Designing a helical minibinder against a bacterial HNH endonuclease

This site on a bacterial HNH endonuclease mixes oily and aromatic side chains with charged ones and exposed loop backbone. A binder must cover the nonpolar parts without stranding polar groups away from water. Ours is 67 residues long, with two helices joined by a loop.

Target sequence: MERVYLSRKLRDLVAERANHACEYCKINEQDTALSCAIDHIISLKHGGSNEADNLAYACVFCNRYKGSDIGSIIWETKDFVRFYHPRWDVWEEHFQFQQTQIKPLTPIGNVTAKILCFNEPNRILERQYLLGE

Starting binder: MTETELKFSAVDQLASILAENISDYIENGAEGSGHTLKELIRDAKKIKEMAEHYQKEAIEKAKEEQQ

Structure prediction before any mutation:
């Protein structure tokens, strides 16, 4: 497997552009145990580029759960739906915070929240901790 | 699962990810992995702090339930 090098300058651009927060679940990096990772929004497996317009800052959980996936199936309709794209989409059109939960508002929001596990119990507890302090 | 056990399952997941990142650093170096030793040490310290916080919460909750 070929390793993909991303320059320090590009990594810093992506982090600064994201204001040091996960661009999927919006958790601030300073509130996470591990530093955020650089995510290929369209994975290399699916032909995504190494350019800044295909990169996102992602917390380790969002990055790990997303992996190389670019979308999923809404089983009620059997439609394939792509994930939320931090460079193309407006977060508030697809998601809404409801205290510690992230409510999806659209099909894109639904598949993204499900696959990236925005509302799994450990994610909810983490947000409760941050809000209750 | 208890609240404490659920919180420590999050610690477990984070520790696993850190171990993977350390292994990547060992195999590919700082440039190849995109990780620095300073970053890896910081991450380990933050996981420890998180676990200690959850332990403190569990102790305090146990004391409150005895009252």
């Amino acid at each position: 497997m070929e390793r993909v090098y991303l320059s320090r300058k590009l990594r810093d651009l992506v982090a600064e552009r994201a204001n040091h927060a996960c661009e999927y679940c919006k958790i601030n990096e300073q509130d996470t145990a591990l530093s955020c990772a650089i995510d290929h929004i369209i994975s290399l497996k699916h032909g995504g580029s190494n350019e800044a317009d295909n990169l996102a800052y992602a917390c380790v959980f969002c990055n790990r759960y997303k992996g190389s996936d670019i979308g999923s199936i809404i089983w009620e309709t059997k439609d394939f739906v792509r994930f939320y794209h931090p460079r193309w989409d407006v977060w508030e059109e697809h998601f809404q915070f409801q205290q510690t939960q992230i409510k999806p508002l659209t099909p894109i929001g639904n598949v993204t929240a499900k696959i990236l596990c925005f509302n799994e119990p450990n994610r909810i507890l983490e947000r409760q901790y941050l809000l209750g302090e | 699962m208890t609240e404490t056990e659920l919180k420590f399952s999050a610690v477990d997941q984070l520790a696993s990810i850190l171990a993977e990142n350390i292994s990547d650093y060992i195999e590919n170096g700082a440039e190849g992995s995109g990780h620095t030793l300073k970053e890896l040490i910081r991450d380990a310290k933050k996981i420890k702090e998180m676990a200690e916080h959850y332990q403190k919460e569990a102790i305090e909750k146990a004391k409150e339930e005895q009252q």

All structures and binding changes here are computed predictions, unconfirmed by measurement. Each round edits the binder and compares it with the baseline, the best design so far. Only a predicted gain replaces the baseline.

1. Q: Leu6, in the binder's first helix, rests against target Pro121 and Leu125. What does L6K do? A: Predicted binding is about the same, so the baseline stays. Lys6 only grazes target Asn122 and Leu125, while new contacts from binder Ala10 and Arg42 may offset the lost packing.

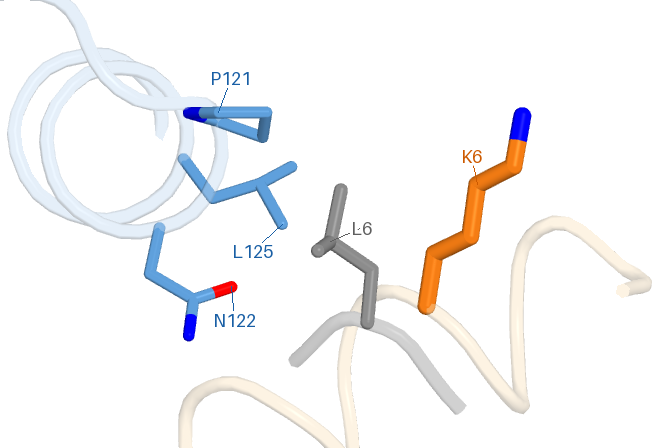
L6K beside target Pro121, Asn122 and Leu125, with the old side chain gray, the new one orange and target residues blue. Here and below, any dashes link polar atoms that lie close in one sampled model; some don't hold up in repeat predictions, and the text doesn't count them.

2. Q: Binder Ile17 contacts target Leu34, Val60 and Arg64, and Ile47, in the second helix, also meets Leu34. How does I17K+I47K fare? A: The pair is predicted to destabilize the complex. No reliable bound arrangement emerges, so contacts cannot be read, but placing charges against a largely oily patch is probably costly.

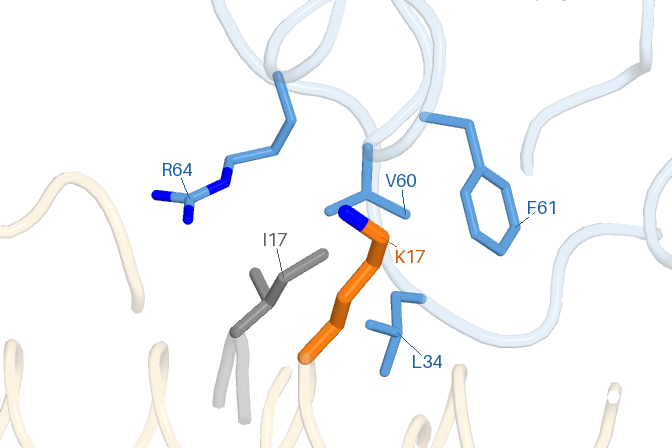
I17K with target Leu34, Val60, Phe61 and Arg64.

3. Q: Binder Asn28 brushes target Arg3, and Asp43 lies against target Leu34. What follows from N28Y+D43S? A: A predicted gain makes this the baseline. Tyr28 lies against Arg3, and Ser43 hydrogen-bonds to the backbone of target Ala33 while still touching Leu34. Binder Leu18 replaces Ile47 against Leu34. Either the added ring or the removal of charge beside leucine could help.

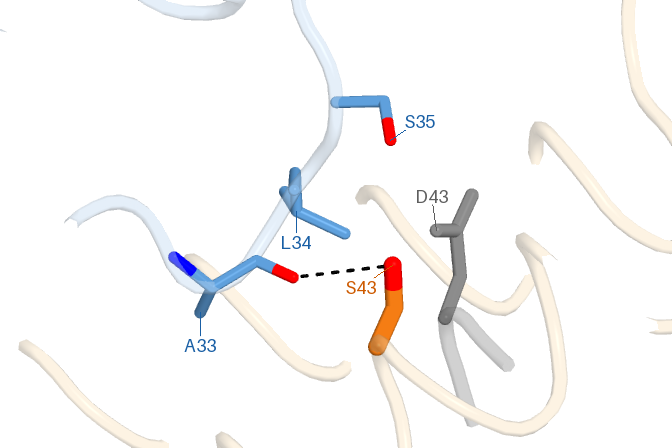
D43S with target Ala33, Leu34 and Ser35.

4. Q: Glu20, in the binder's first helix, forms a salt bridge with target Arg64. What happens with E20N? A: It is predicted to weaken binding. Shorter and neutral, Asn20 finds no lasting partner, and binder Gln13 loses its hydrogen bond to target Tyr65. The missing charge pair is the likely cause.

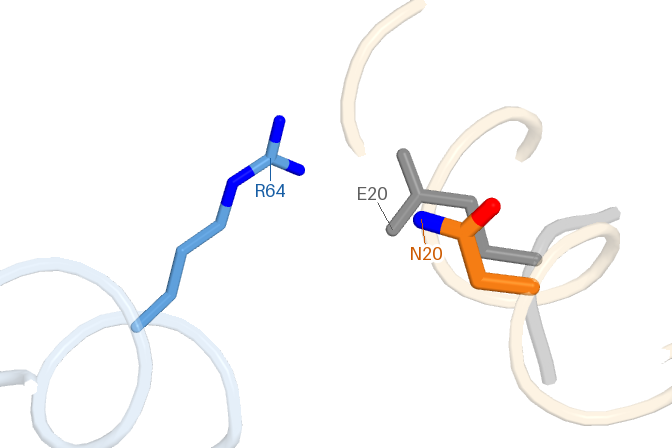
E20N with target Arg64.

5. Q: Glu31, in the binder's loop, touches target Tyr5, while Lys46 bonds to the backbone of target Gln30 and contacts Ala33. Where does E31Q+K46Q lead? A: To a predicted loss. Gln31 hydrogen-bonds to Tyr5, but Gln46 keeps only the Ala33 contact, and the bond from binder Gln13 to target Tyr65 disappears. The new bond may not repay those lost, though neither edit can be singled out.

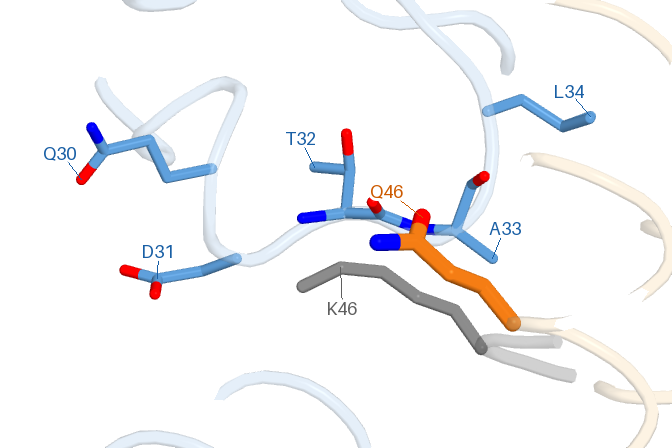
K46Q with the target loop from Gln30 to Leu34.

6. Q: Glu49, in the binder's second helix, hardly reaches target Tyr129. What is the effect of E49G? A: It is predicted to stabilize the complex and joins the baseline. The Gly49 backbone hydrogen-bonds to Tyr129, binder Ala10 meets target Leu125, and binder Leu14 adds target Ala33 and Glu126. Glycine usually costs helix stability, but here it seems to allow a closer approach.

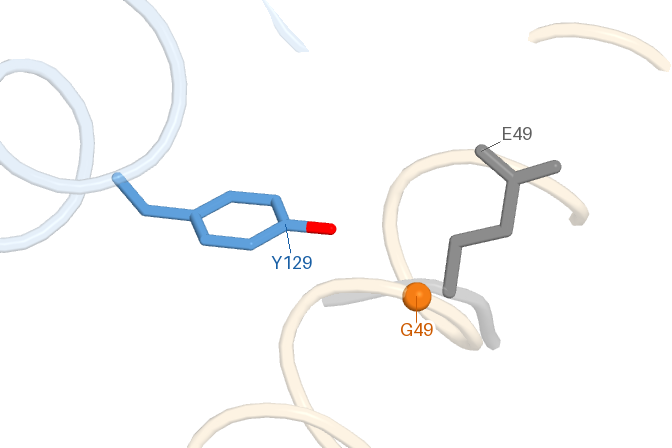
E49G with target Tyr129.

7. Q: Binder Leu14 sits among target Ala33, Leu34, Phe61 and Glu126, and the backbone of loop residue Gly32 bonds to target Arg3. What about L14K+G32D? A: The edits are predicted to weaken binding. Lys14 retains only Leu34 and Phe61, Asp32 loses the backbone bond, and binder Leu18 and Ser43 leave Leu34. A partly buried charge or a less adaptable loop could be responsible.

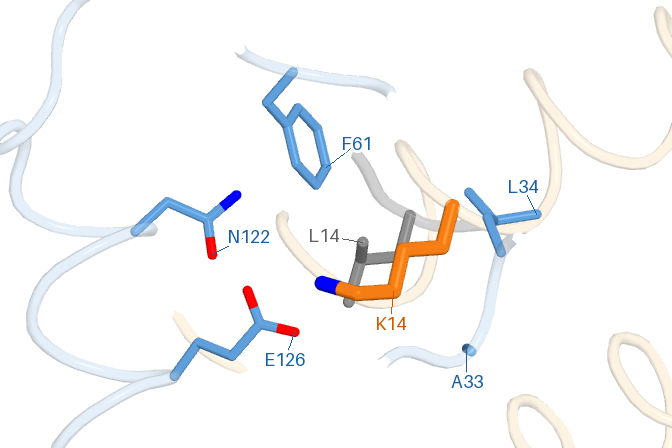
L14K with target Ala33, Leu34, Phe61, Asn122 and Glu126.

8. Q: Binder Gln13 leans on target Phe61 and hydrogen-bonds to Tyr65 and Asn122, while binder Tyr28 covers target Arg3. How does Q13N+Y28D compare? A: The prediction is essentially unchanged, and the baseline stands. Both shorter side chains make only glancing contact. The old interactions may be dispensable, or attraction between Asp28 and Arg3 may compensate.

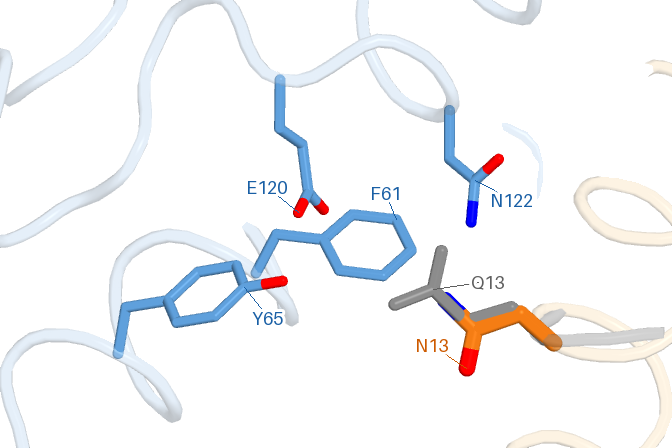
Q13N with target Phe61, Tyr65, Glu120 and Asn122.

9. Q: Lys7, in the binder's first helix, lies along target Leu125. What does K7V bring? A: A large predicted loss. Val7 scarcely reaches Leu125, binder Ala10 leaves target Asn122 and Leu125, and binder Gln13 loses its Asn122 bond. Lysine's long hydrocarbon stem probably supplies packing that short, branched valine cannot.

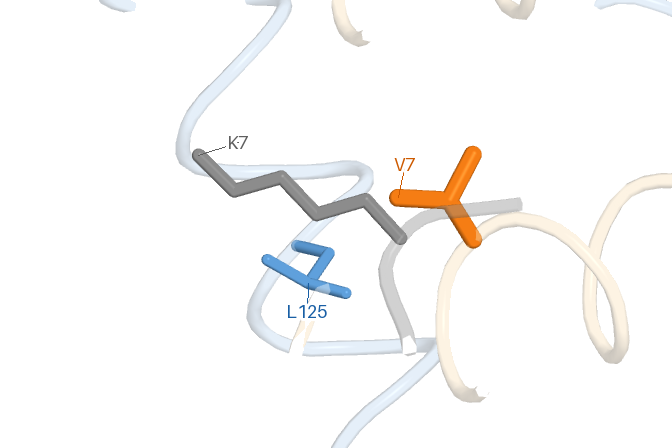
K7V with target Leu125.

10. Q: With binder Lys7 on target Leu125 and the Gly49 backbone bonded to target Tyr129, what comes of K7Y+G49V? A: The pair is predicted to destabilize the complex. Tyr7 still contacts Leu125, but Val49 has no stable partner, and binder Ala10 again loses its contacts. Valine may block the close approach, or the rigid ring may fit less well than lysine.

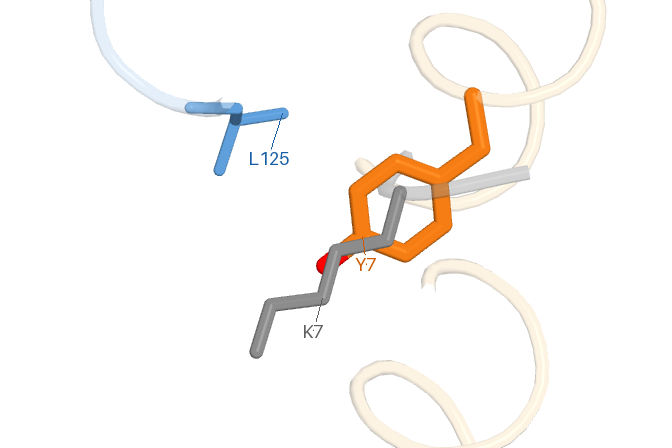
K7Y with target Leu125.

11. Q: Binder Leu6 now only skims target Asn122 and Leu125. What does L6K do in this setting? A: It is predicted to strengthen binding and is carried forward. Lys6 skims the same residues, and binder Ile17 regains target Val60. The contacts explain little, but unlike in round 1, leucine has almost no packing to give up, so a water-friendly residue may suit better.

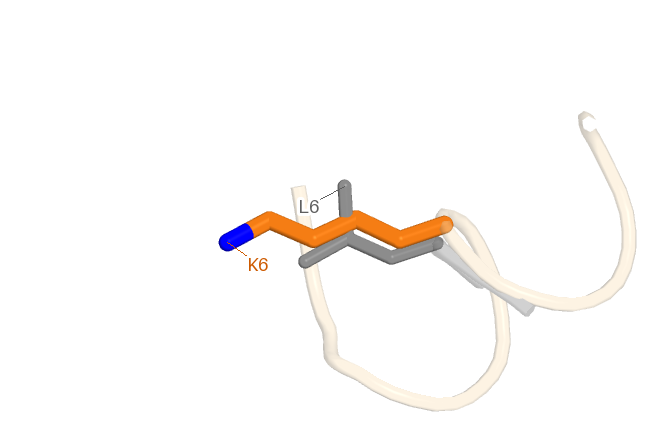
L6K, with no target residue near enough to be drawn.

12. Q: Ser9, in the binder's first helix, is in faint contact with target Asn122. Does S9N matter? A: Predicted binding holds level, and the edit is not kept. Asn9 is just as peripheral, so either small polar residue seems to serve.

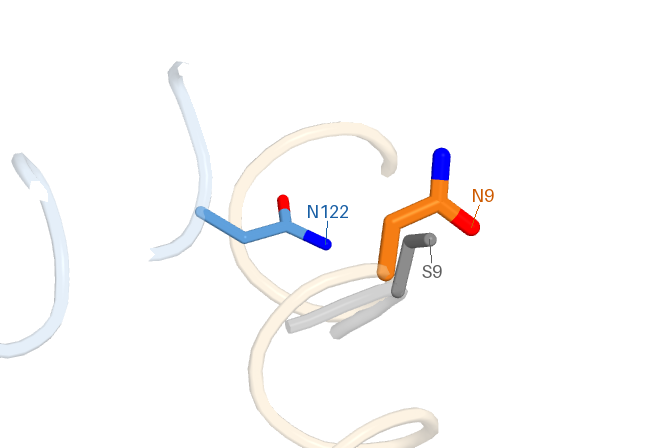
S9N with target Asn122.

13. Q: Binder Lys7 still rests on target Leu125. How does K7S turn out? A: It gives a predicted loss. Ser7 hardly meets Leu125, and binder Gly32 loses its bond to target Arg3. Short reach is again plausible, though the contacts do not explain why valine costs more.

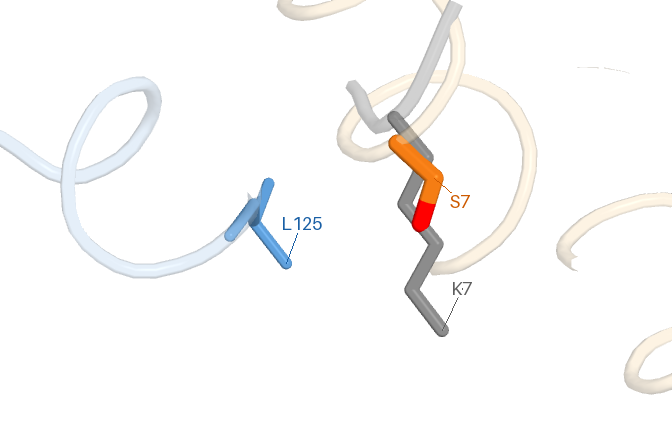
K7S with target Leu125.

14. Q: Binder Asp24 forms a salt bridge with target Arg3, and His53 lies against target Tyr129. What results from D24W+H53E? A: The pair is predicted to destabilize the complex greatly. Trp24 contacts Arg3 without a charge pair, and binder Tyr28 loses its place there. Glu53 still touches Tyr129. Crowding at Arg3 or an acid replacing the histidine ring could each contribute.

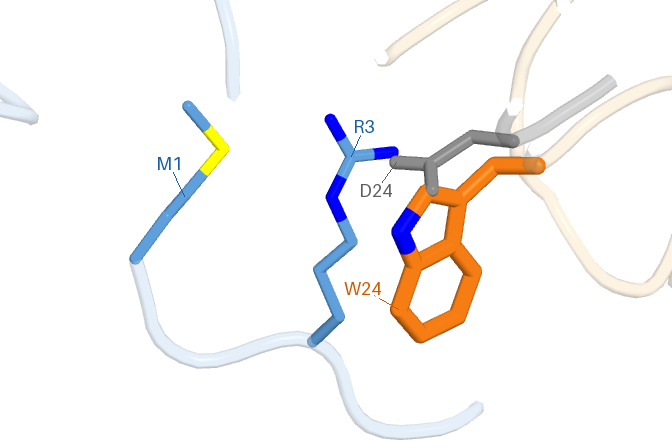
D24W with target Met1 and Arg3.

15. Q: Binder Ser9 brushes target Asn122, and Gln66, near the end of the second helix, has no regular partner. What about S9N+Q66N? A: There is no clear predicted change, so the baseline remains. Asn9 still brushes Asn122 and Asn66 stays free, as expected of similar residues exchanged away from the main contacts.

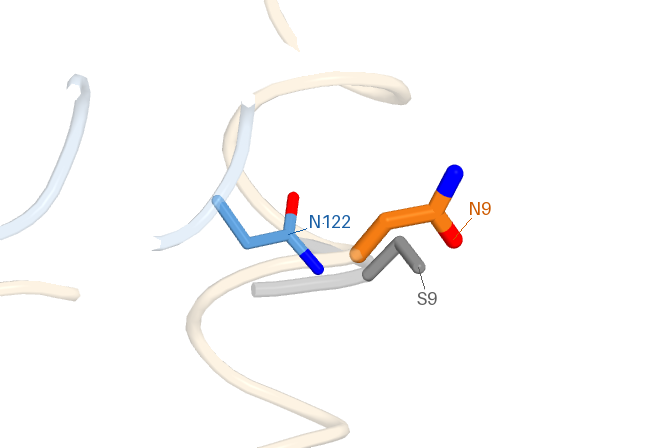
S9N with target Asn122.

16. Q: The backbone of binder Gly32 bonds to target Arg3, while Tyr54 lightly touches target Leu125 and Tyr129. How does G32Y+Y54V do? A: The predicted loss is large. Tyr32 settles against target Tyr5 without the Arg3 bond, and Val54 loses steady contact. The loop may need glycine's flexibility, though the missing ring at position 54 could also matter.

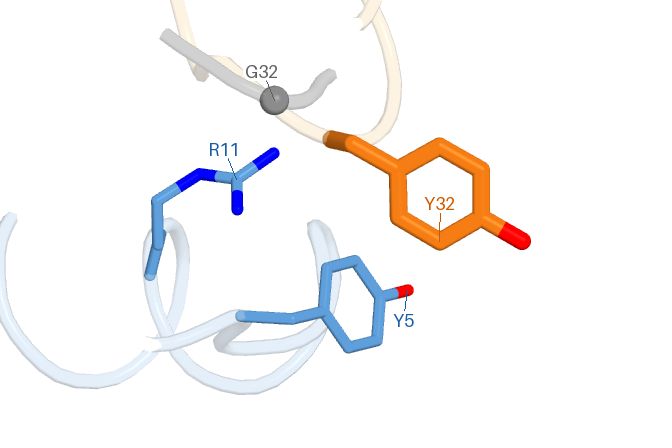
G32Y with target Tyr5 and Arg11.

17. Q: Binder Asp24 pairs with target Arg3, while Lys46 bonds to the backbone of target Gln30 and Thr32 and touches Ala33. What does D24N+K46P change? A: Predicted binding stays about even, and neither edit is kept, although proline tends to disrupt helices. The salt bridge and Lys46's bonds vanish, with Pro46 still on Ala33. Binder Arg42 now bonds to Thr32, and binder His35 and Glu39 meet target Ser35, perhaps compensating.

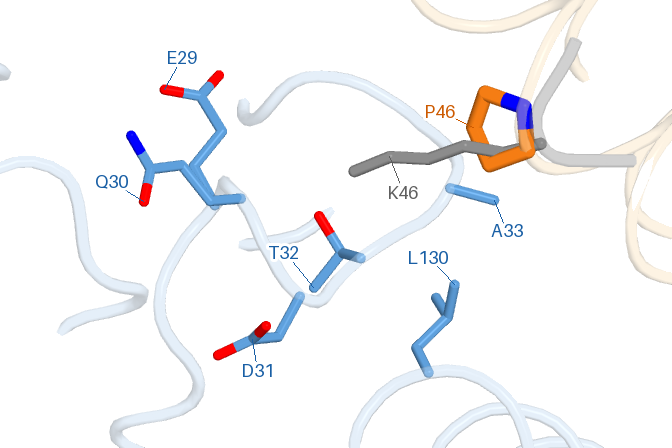
K46P with target Glu29 to Ala33 and Leu130.

18. Q: Binder Asn21 grazes target Leu34, and Lys45 has no consistent partner. What is the outcome of N21Q+K45R? A: The pair is predicted to strengthen binding and becomes the baseline. Gln21 lightly touches target Leu34, Ser35 and Val60, while Arg45 stays free. Binder Lys46 adds a bond to target Glu29's backbone, although binder Glu39 nears that residue's like charge. The contacts give no clear reason, but glutamine's better helix propensity may help.

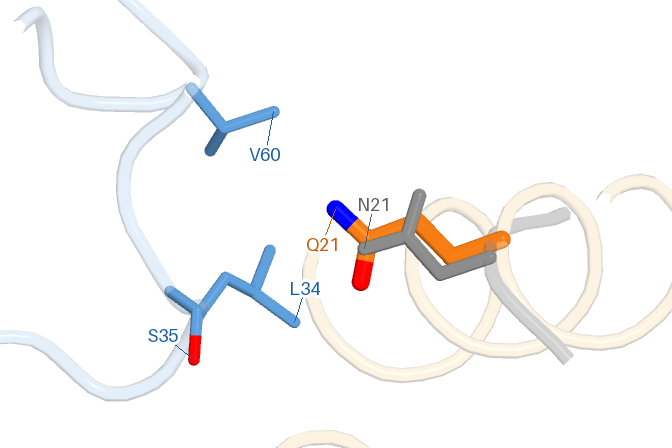
N21Q with target Leu34, Ser35 and Val60.

19. Q: Binder Ser43 bonds to the backbone of target Ala33 and touches Leu34, and the Gly49 backbone bonds to target Tyr129. How does S43D+G49K fare? A: It is predicted to weaken binding sharply. Asp43 hydrogen-bonds to target Ser35 instead, Lys49 only brushes Tyr129, and binder Met50 leaves target Glu126. Charge beside Leu34 and bulk at position 49 are both plausible causes.

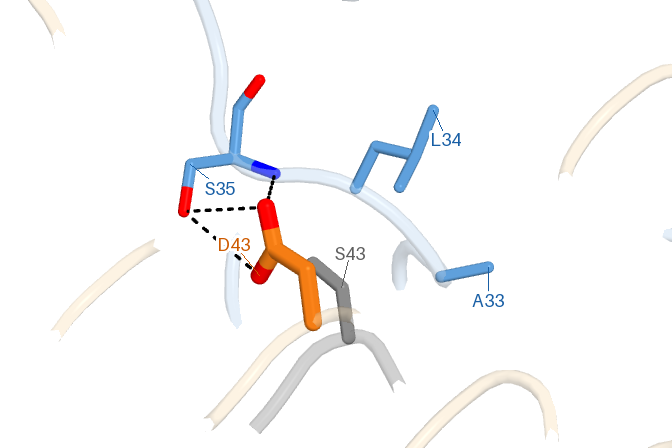
S43D with target Ala33, Leu34 and Ser35.

The best design is the baseline from round 18, carrying L6K+N21Q+N28Y+D43S+K45R+E49G. It is predicted to bind far better than the start, with a confidently modelled interface.

Final binder: MTETEKKFSAVDQLASILAEQISDYIEYGAEGSGHTLKELIRSARKIKGMAEHYQKEAIEKAKEEQQ

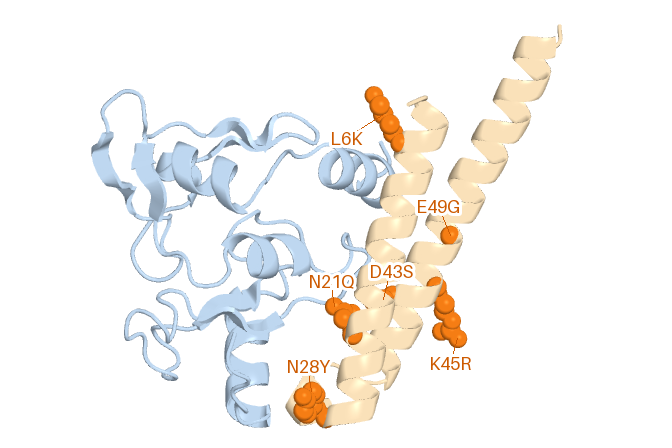
The final complex, with the target pale blue, the binder pale orange and side chains that differ from the start as orange spheres.

What does this target want? The predictions favor nonpolar binder residues Leu14, Ile17 and Leu18 over the patch around target Leu34 and Phe61, with small, neutral Ser43 beside it. Edits tested singly support long Lys7 on target Leu125, acidic Glu20 opposite target Arg64, and Gly49 close to target Tyr129. Lysine at position 6 helps only in the later setting.

Evidence from paired edits also favors keeping Gly32 in the binder's loop and the rings of His53 and Tyr54 near target Tyr129 and Leu125. Binder Gln13, Asp24, Tyr28 and Lys46 make contacts but can be replaced in some combinations at little predicted cost. The predictions argue against charge on the oily patch, short side chains at position 7, loss of the acid at position 20, and larger residues at positions 32 and 49.